# Shaping a minibinder against a DUF721 protein

The target is a DUF721 domain-containing protein from Xanthomonadales, or possibly one domain of it. The binding site spans helices near its N-terminus, neighbouring strands, and loops toward both ends of the chain. The binder is a helical miniprotein of 88 residues.

Target sequence: MARYPALGETLQDMPSLAALVAEARRIGDLDQRLRAVLPPRLAAQCRLANCRDGQLVFLARTPEWASKLRLSSRQLLDEAKLALAVEDLRLTVKVARPDANSPFA

Starting binder: MSEKEFKEALKKLNKKIEDKLKDGFSTESIYKAADAAEEMLKEVLKKTKGDSKEEKEYKKYFKEILKMLKELKKEFGEVAKAAEEASQ

Predicted starting complex, target first:
């Protein structure tokens, strides 16, 4: 779990830094919340990358894990809609390159 | 570094972060904003030369920001790089 200093009290002159920290916390919390609704082995092979323009984007380690994640899309999207208070959201799954340093462990 | 220079450095750092953020949220935006801010802050720290009580406090403040930026980069760097490469 990322532990950021409580910068809001000391950085009233830096609203964009405060916004950056808040956004990072939001993404991290959302990633943890959403992956918690997945089977643990699948969750370990996936990471939240972003959520823009009504699209929730996840990164999967391999095409096979991406296929499994897509099969869980309804459960994932239902939780994301609750977390984000939105009614319309679509899942996009991207597959990591085989030679990338792995964010998955 | 004077108080005026300190406040100007904070204003420039804040603007750099603002310029790198985008609509919505993404790990790429967080990483790029933290990386750009870290680069700027390292240059500001090189220019913070004095040993006065005030300058020591300014330097401490900048170092705390720098530590936080490094932690953000560490947390999001691998996901951001992998997601960007996958989108190509």
């Amino acid at each position: 779990m990322a532990r950021y200093p409580a910068l809001g009290e000391t950085l009233q002159d830096m609203p964009s830094l405060a916004a950056l920290v808040a956004e990072a916390r939001r993404i991290g919390d959302l990633d943890q919340r959403l992956r918690a609704v997945l089977p643990p082995r699948l969750a370990a092979q996936c990471r939240l990358a972003n959520c823009r323009d009504g699209q929730l984007v996840f990164l999967a380690r391999t095409p096979e894990w991406a296929s499994k994640l897509r099969l869980s899309s309804r459960q994932l999207l239902d939780e994301a809609k609750l977390a984000l208070a939105v009614e319309d959201l679509r899942l996009t799954v991207k597959v990591a390159r085989p030679d990338a340093n792995s964010p998955f462990a | 570094m004077s108080e005026k220079e300190f406040k100007e450095a904070l204003k420039k750092l804040n603007k750099k972060i603002e310029d790198k953020l985008k609509d919505g949220f993404s790990t790429e935006s967080i990483y790029k904003a933290a990386d750009a801010a870290e680069e700027m802050l390292k240059e500001v720290l090189k220019k913070t030369k004095g040993d006065s009580k005030e300058e020591k406090e300014y330097k401490k403040y900048f170092k705390e920001i720098l530590k936080m930026l490094k932690e953000l980069k560490k947390e999001f760097g691998e996901v951001a790089k992998a997601a960007e490469e996958a989108s190509q």

Every structure and outcome here comes from computation, and none from a laboratory measurement. Each design is made by replacing binder residues in the best design so far, and is compared with it.

## 1. E18T+I30V

Q: Binder Glu18 grazes the target's Ser16, while binder Ile30 sits against the target's Leu20, Glu23, Ala24 and Ile27. Might the E18T+I30V variant be expected to bind more poorly?

A: No; binding should be similar, and the starting design stays. Thr18 also grazes Ser16, and Val30 keeps its neighbours except for target Ile27. A slightly shorter branched side chain seems tolerable here.

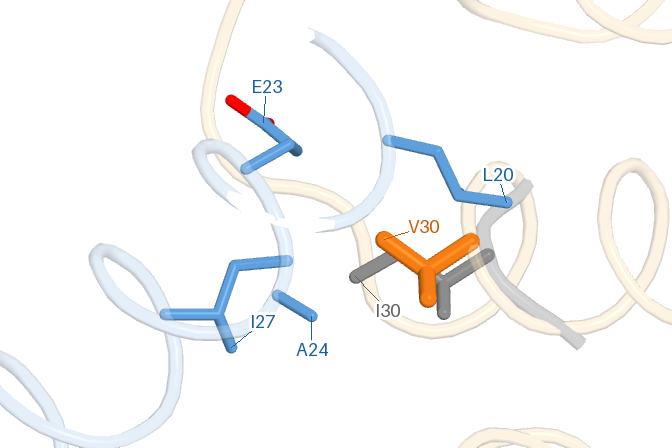
I30V beside target Leu20, Glu23, Ala24 and Ile27, with the old side chain gray, the new one orange and target residues blue. Each close-up shows one of several predicted models, with close polar atoms joined by dashes; the description keeps to bonds found in a majority of the models.

## 2. F76W+A82R

Q: Binder Phe76 rests on the target's Ala24 and Ile27, and binder Ala82 on its Pro103. Should F76W+A82R be considered a predicted gain-of-binding variant?

A: No, it is predicted to lose binding and is dropped. Trp76 leaves target Ala24, reaches Gly28 and hydrogen-bonds to Tyr4, while Arg82 forms a salt bridge with target Asp99. The new polar links may not make up for a poorer fit of the larger ring, though either replacement could be responsible.

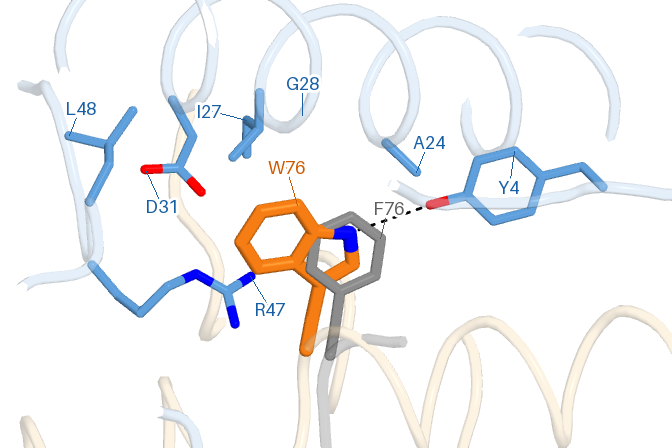
F76W with target Tyr4, Ala24, Ile27 and Gly28.

## 3. F25S

Q: Binder Phe25, in a loop, touches the target's Glu23, Ile27, Leu30 and Cys51, and shares a backbone hydrogen bond with Cys51. Could you tell me whether F25S makes a weaker binder in the prediction?

A: Not weaker; stronger, in fact, as modelled, and it becomes the best design so far. Ser25 retains the Ile27 contact and the backbone bond, and adds a hydrogen bond to target Glu23. This loop may sit more comfortably without a bulky ring.

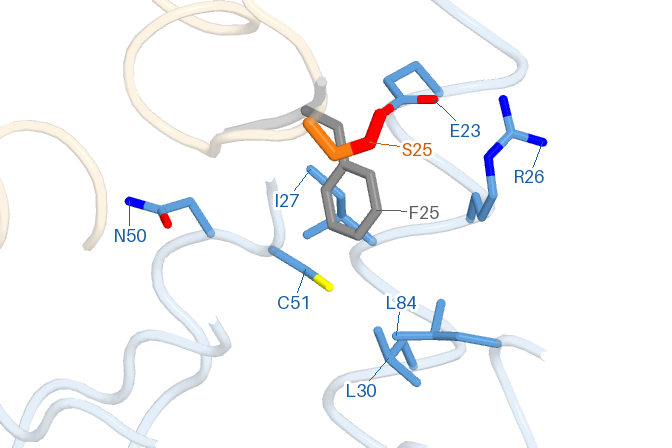
F25S with target Glu23, Ile27, Leu30 and Cys51.

## 4. S26K+M68I

Q: Binder Ser26 lightly brushes the target's Ile27, Ala49, Asn50 and Arg52, and binder Met68 lies on its Leu11 and Leu17. Might S26K+M68I be expected to bind more poorly?

A: Yes, much poorer binding is expected, so neither is kept. Ile68 trades those leucines for target Pro5 and Leu7, and Lys26 brushes only Ile27 and Asn50. Isoleucine may lack methionine's reach, or lysine may be unwelcome near the target's positive Arg52.

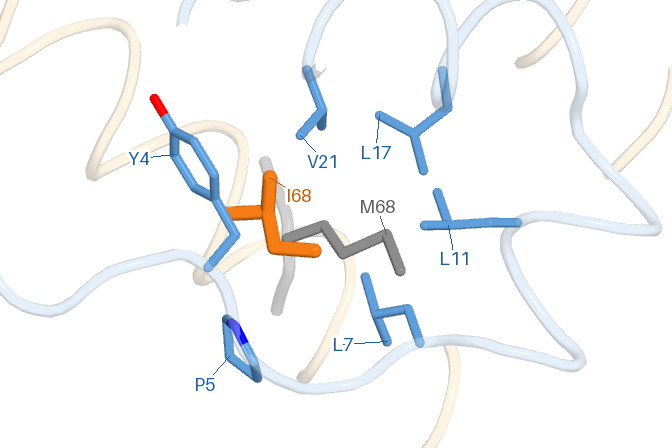
M68I with target Pro5, Leu7, Leu11 and Leu17.

## 5. E3P+D23E

Q: Binder Glu3 has no lasting target contact, and binder Asp23 just reaches the target's Arg52. Should E3P+D23E count as a computed gain in binding?

A: No, computed binding falls, and the pair is discarded. Neither new residue holds on to the target, and binder Ser25 loses its Ile27 contact and its backbone bond to Cys51. The loop may be disturbed, although proline in the first helix could also contribute.

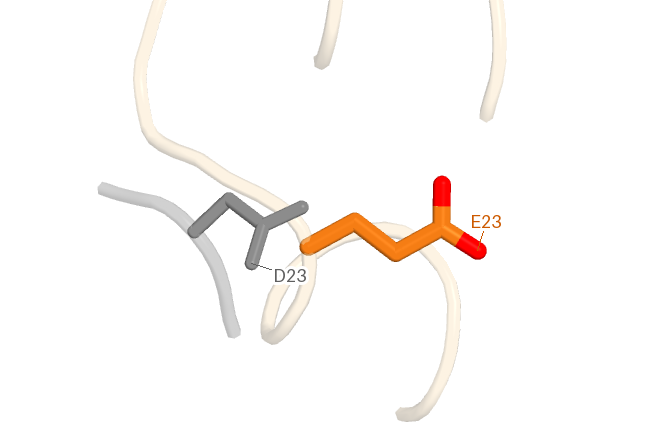
D23E, with the old binder laid onto the new pose and no target residue near enough to draw.

## 6. E18L+L69Y

Q: Binder Glu18 skims the target's Ser16, and binder Leu69 skims its Leu17 and Leu20. I wonder whether E18L+L69Y makes a weaker predicted binder?

A: Yes, a far weaker one in the prediction, so it is set aside. Both new residues press more closely on those same partners, but binder Ile17 and Ile65 lose touch with target Leu17. The added bulk may displace existing packing.

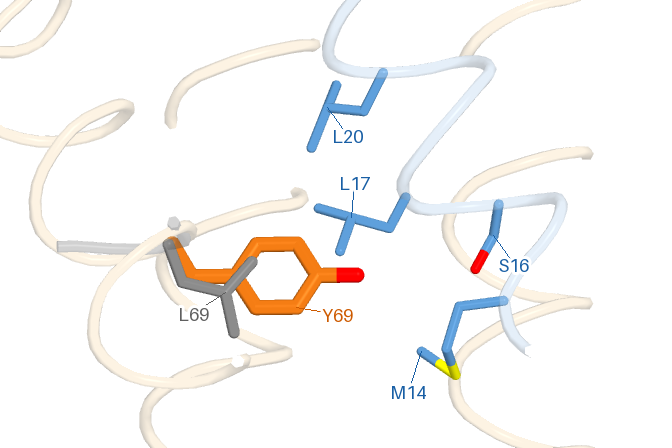
L69Y with target Met14, Ser16, Leu17 and Leu20.

## 7. I17V+Y61L+I65Y

Q: Binder Ile17 meets the target's Ser16, Leu17 and Leu20, binder Tyr61 hydrogen-bonds to the backbone of its Thr10, and binder Ile65 touches its Leu17. Might I17V+Y61L+I65Y be expected to bind more poorly?

A: No; it should bind better, and all three replacements carry forward. Val17 keeps only target Ser16, Leu61 settles against Leu7, and Tyr65 spreads over Leu11, Met14 and Leu17. Wider coverage of this hydrophobic patch is a plausible reason, but the credit cannot be divided.

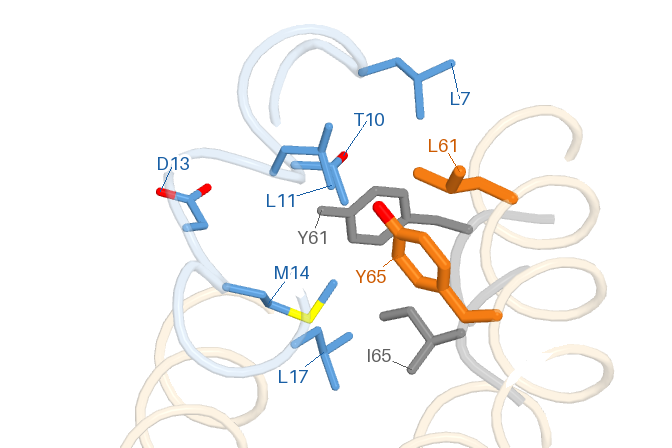
I65Y and Y61L with target Leu7, Thr10, Leu11, Met14 and Leu17.

## 8. N14D

Q: Binder Asn14 touches the target's Pro15 and hydrogen-bonds to both the backbone and side chain of its Ser16. Should N14D be considered a predicted gain-of-binding variant?

A: No, it is predicted to lose binding, so Asn14 stays. Asp14 keeps the Ser16 bonds and adds one to the target's Leu17 backbone, while leaving Pro15 for Met14. The contacts do not explain the loss, though partly burying a charge may be costly.

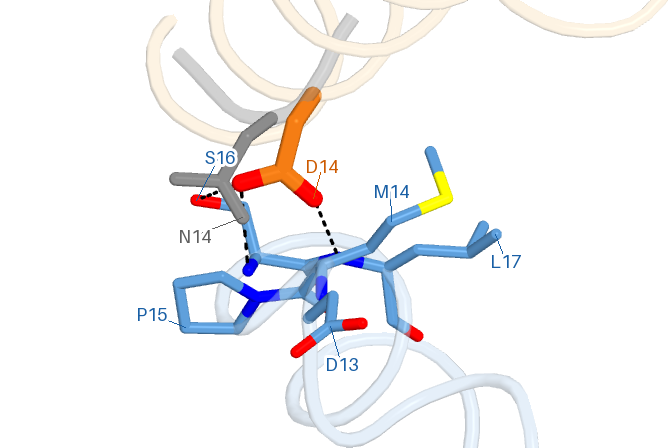
N14D with target Met14, Pro15, Ser16 and Leu17.

## 9. S25E

Q: Binder Ser25 touches the target's Ile27 and hydrogen-bonds to its Glu23 and the Cys51 backbone. Could you tell me whether S25E weakens modelled binding?

A: Not weaker, just about equivalent as modelled; Ser25 is retained. Glu25 puts a like charge near target Glu23, yet preserves the backbone bonds and the Ile27 contact. This suggests that serine's earlier advantage owes more to removing phenylalanine than to its own hydroxyl.

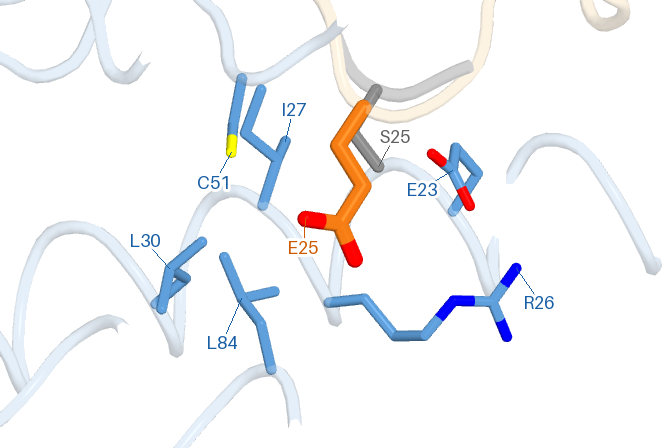
S25E with target Glu23, Ile27 and Cys51.

## 10. E3Q

Q: Binder Glu3 makes no persistent contact with the target. Might the E3Q variant be expected to bind more poorly?

A: No; binding should be similar, and the best design so far is unchanged. Gln3 also stays clear of the target, so the charge here probably matters little in this design.

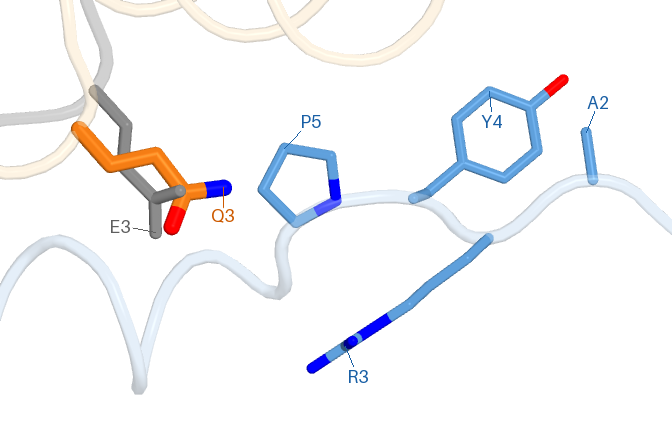
E3Q with target Ala2, Arg3, Tyr4 and Pro5.

## 11. E3Y+I30F+F76Y

Q: Binder Glu3 is free of the target, binder Ile30 lies against the target's Leu20, Glu23, Ala24 and Ile27, and binder Phe76 shares the last two. Should E3Y+I30F+F76Y count as a predicted gain in binding?

A: No, the predicted loss is large, and none is adopted. Tyr3 reaches target Ala2 and Tyr4, but Phe30 loses Glu23 and Ile27, and Tyr76 gives up Ala24 while hydrogen-bonding to the Ala49 backbone. Binder Leu21 also comes off target Ala19 and Leu20. Larger side chains may crowd this helix face, though no single cause is isolated.

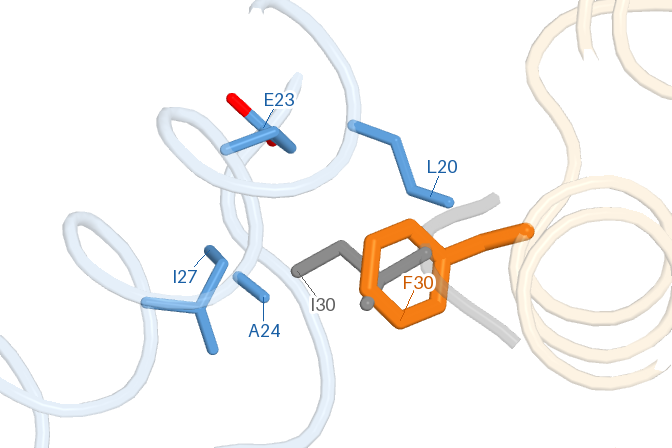
I30F with target Leu20, Glu23, Ala24 and Ile27.

## 12. V17S+A86M

Q: Binder Val17 touches the target's Ser16, and binder Ala86 its Lys94. I wonder whether V17S+A86M makes a weaker predicted binder?

A: Yes, far weaker by prediction, and it goes no further. Ser17 still meets Ser16, but the binder shifts position, Met86 finds no stable partner, and binder Ala83 loses its backbone hydrogen bond to Lys94. Either lost hydrophobic support at 17 or extra bulk at 86 could unsettle the fit.

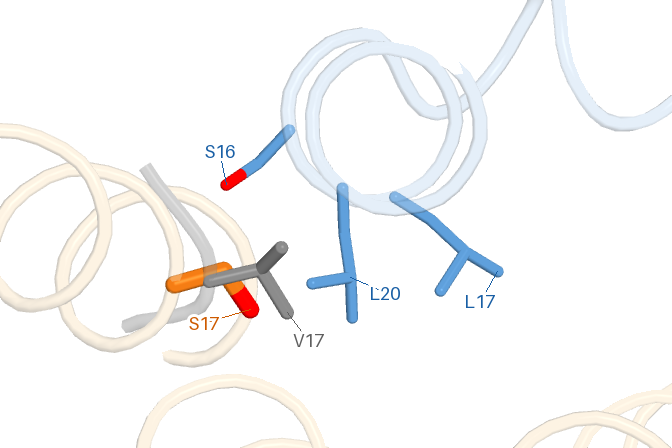
V17S with target Ser16, Leu17 and Leu20.

## 13. M1G+I30L+K47E

Q: Binder Met1 and Lys47 have no regular target partners, while binder Ile30 meets the target's Leu20, Glu23, Ala24 and Ile27. Might M1G+I30L+K47E be expected to bind more poorly?

A: Yes, poorer binding is expected, and the set is dropped. Gly1 and Glu47 remain out of contact, and Leu30 loses target Leu20. Branching close to the backbone, as in isoleucine and valine, may suit position 30 better, although the other replacements could act indirectly.

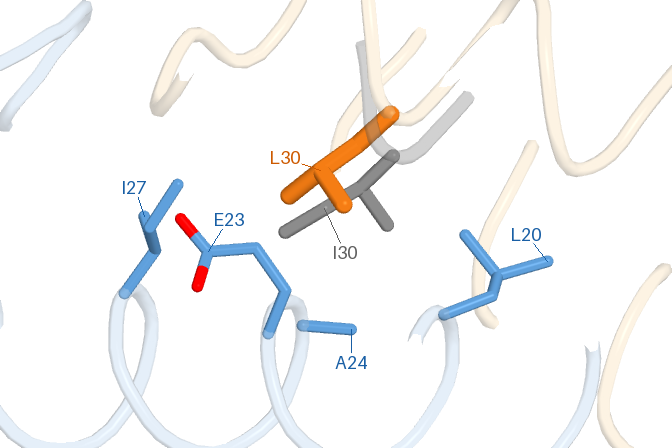
I30L with target Leu20, Glu23, Ala24 and Ile27.

## 14. M1W+L13M+S87W

Q: Binder Met1 is unengaged, binder Leu13 rests on the target's Met14 and Leu17, and binder Ser87 shares a backbone hydrogen bond with its Val95. Should M1W+L13M+S87W be considered a computed gain-of-binding variant?

A: No, computed binding declines, so it is not kept. Met13 preserves leucine's contacts, but neither tryptophan engages the target and the Val95 bond disappears. Losing that attachment to the target's strand is a likely contributor.

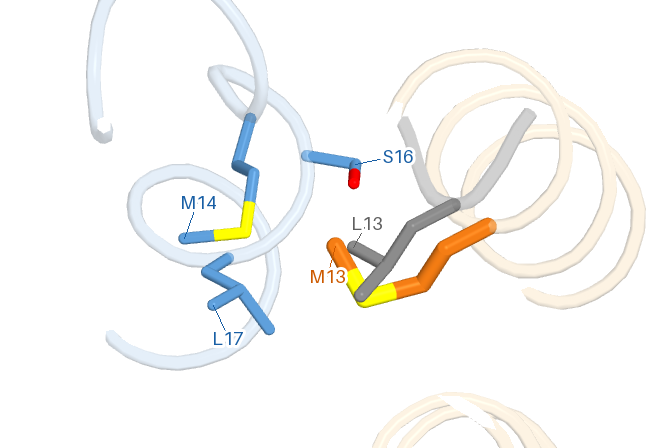
L13M with target Met14, Ser16 and Leu17.

## 15. L13F+E28D+E54D

Q: Binder Leu13 contacts the target's Met14 and Leu17, binder Glu28 grazes its Arg52, and binder Glu54 has no firm partner. Could you tell me whether L13F+E28D+E54D weakens predicted binding?

A: Not weaker, just about equivalent in the prediction, so the best design so far stands. Phe13 keeps both partners, Asp28 drifts from Arg52, and Asp54 meets target Tyr4. Position 13 appears to accept more than one hydrophobic shape.

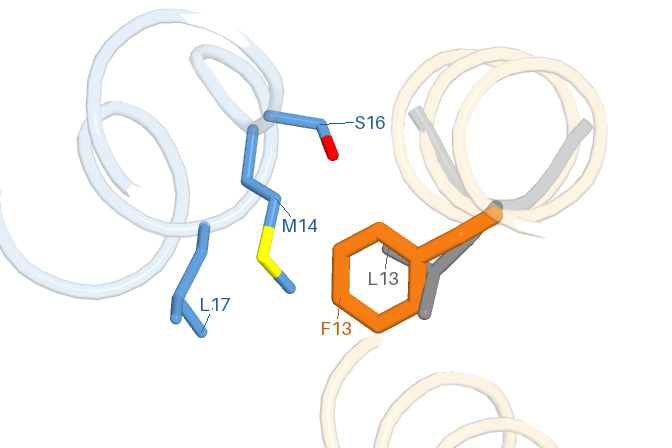
L13F with target Met14, Ser16 and Leu17.

## 16. A33F

Q: Binder Ala33 sits against the target's Leu20. Might the A33F variant be expected to bind more poorly?

A: Yes, much poorer binding is expected, and alanine stays. Phe33 still touches only Leu20, while binder Leu13 loses target Met14 and Leu17, and binder Asn14 loses Pro15. The ring probably acts as a wedge where there is room for little more than a methyl group.

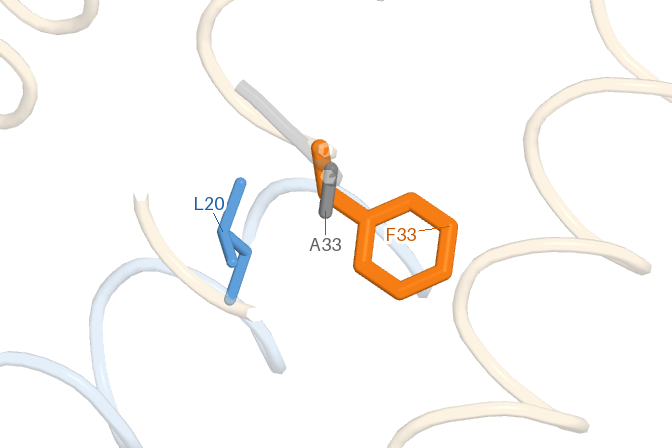
A33F with target Leu20.

## 17. E18D+L61F

Q: Binder Glu18 brushes the target's Ser16, and binder Leu61 leans on its Leu7. Should E18D+L61F be considered a predicted gain-of-binding variant?

A: Yes, it is predicted to gain binding and becomes the best design so far. Asp18 still only brushes Ser16, while Phe61 covers both Leu7 and Leu11. The backbones of binder Leu21 and Gly24 now hydrogen-bond to target Arg52, as binder Ser25 gives up its bonds to Glu23 and Cys51. Fuller hydrophobic packing or the rearranged loop may help, but neither replacement is tested alone.

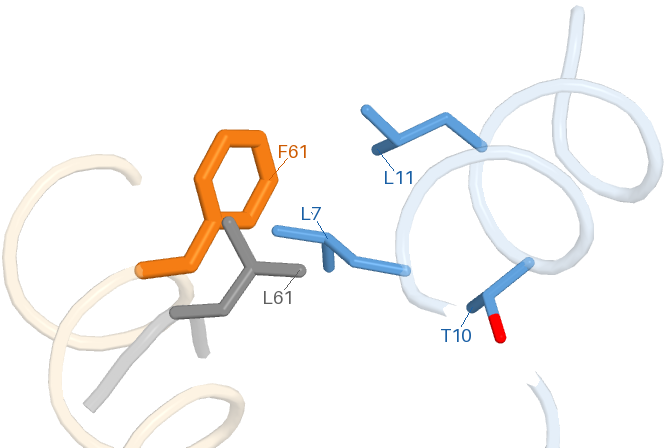
L61F with target Leu7, Thr10 and Leu11.

## 18. Y65V

Q: Binder Tyr65 now lies against the target's Leu17. I wonder whether Y65V makes a weaker binder as modelled?

A: Yes, a far weaker one as modelled, so tyrosine remains. Val65 still touches Leu17, but binder Met1, Glu3 and Phe6 lose contacts with target Arg3 or Tyr4. The local contacts do not account for the drop; the large ring may support the wider arrangement that holds the target's N-terminus.

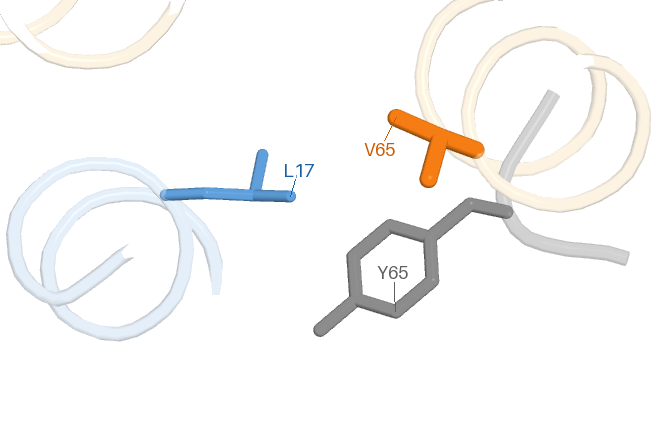
Y65V with target Leu17.

## 19. E78P+S87N

Q: Binder Glu78 touches the target's Ser102 and Pro103, and binder Ser87 is bonded backbone to backbone with its Val95. Might E78P+S87N be expected to bind more poorly?

A: Yes, poorer binding is expected, and both are rejected. Pro78 keeps only Pro103, and Asn87 loses the Val95 bond and merely grazes target Lys94. Proline may distort the third helix, and the loosened binder tail may add to the cost.

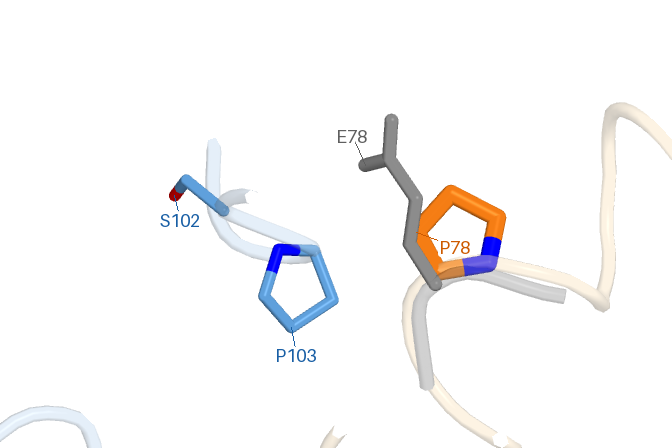
E78P with target Ser102 and Pro103.

## What this target wants

The best design overall is design 17, which differs from the start by I17V+E18D+F25S+Y61F+I65Y. It is predicted to bind far better than the start, and its interface is modelled with confidence.

Final binder: MSEKEFKEALKKLNKKVDDKLKDGSSTESIYKAADAAEEMLKEVLKKTKGDSKEEKEYKKFFKEYLKMLKELKKEFGEVAKAAEEASQ

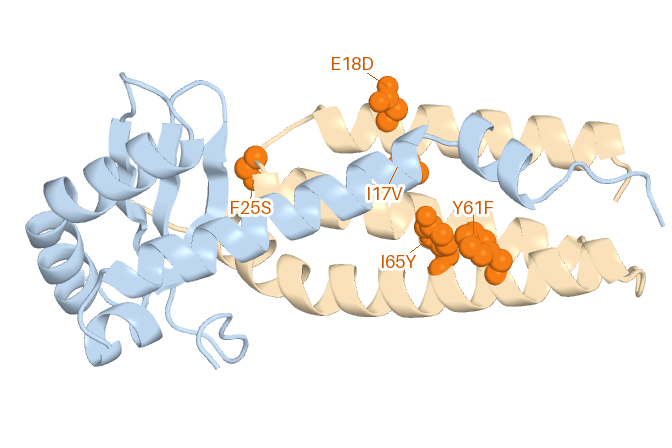
The whole final complex, with the target pale blue, the binder pale orange and side chains that differ from the start as orange spheres.

The predictions favor aromatic cover for the target's Leu7, Leu11 and Leu17, supplied by binder Phe61 and Tyr65. The evidence is clearest at 65, where valine alone causes a large predicted loss. Around the target's Leu20, Ala24 and Ile27, they favor a close fit: alanine at binder position 33, isoleucine or valine at 30, and phenylalanine at 76, though the last two positions are only varied alongside others.

For the polar contacts, the predictions favor neutral binder Asn14 against target Ser16, and serine or glutamate over phenylalanine at binder position 25. In the final model, binder Ser26 and Thr27 hydrogen-bond to the target's strand from Ala49 to Cys51, and binder Ser87 pairs with the backbone of target Val95. Both designs that replace Ser87 lose that bond and some predicted binding.

The predictions argue against a ring at binder position 33, a negative charge at 14 and a small side chain at 65. With less certainty, they also disfavor extra bulk at 69, 76 or 86, and proline within the helices. An added hydrogen bond or salt bridge is no guarantee of better predicted binding, especially when existing packing gives way.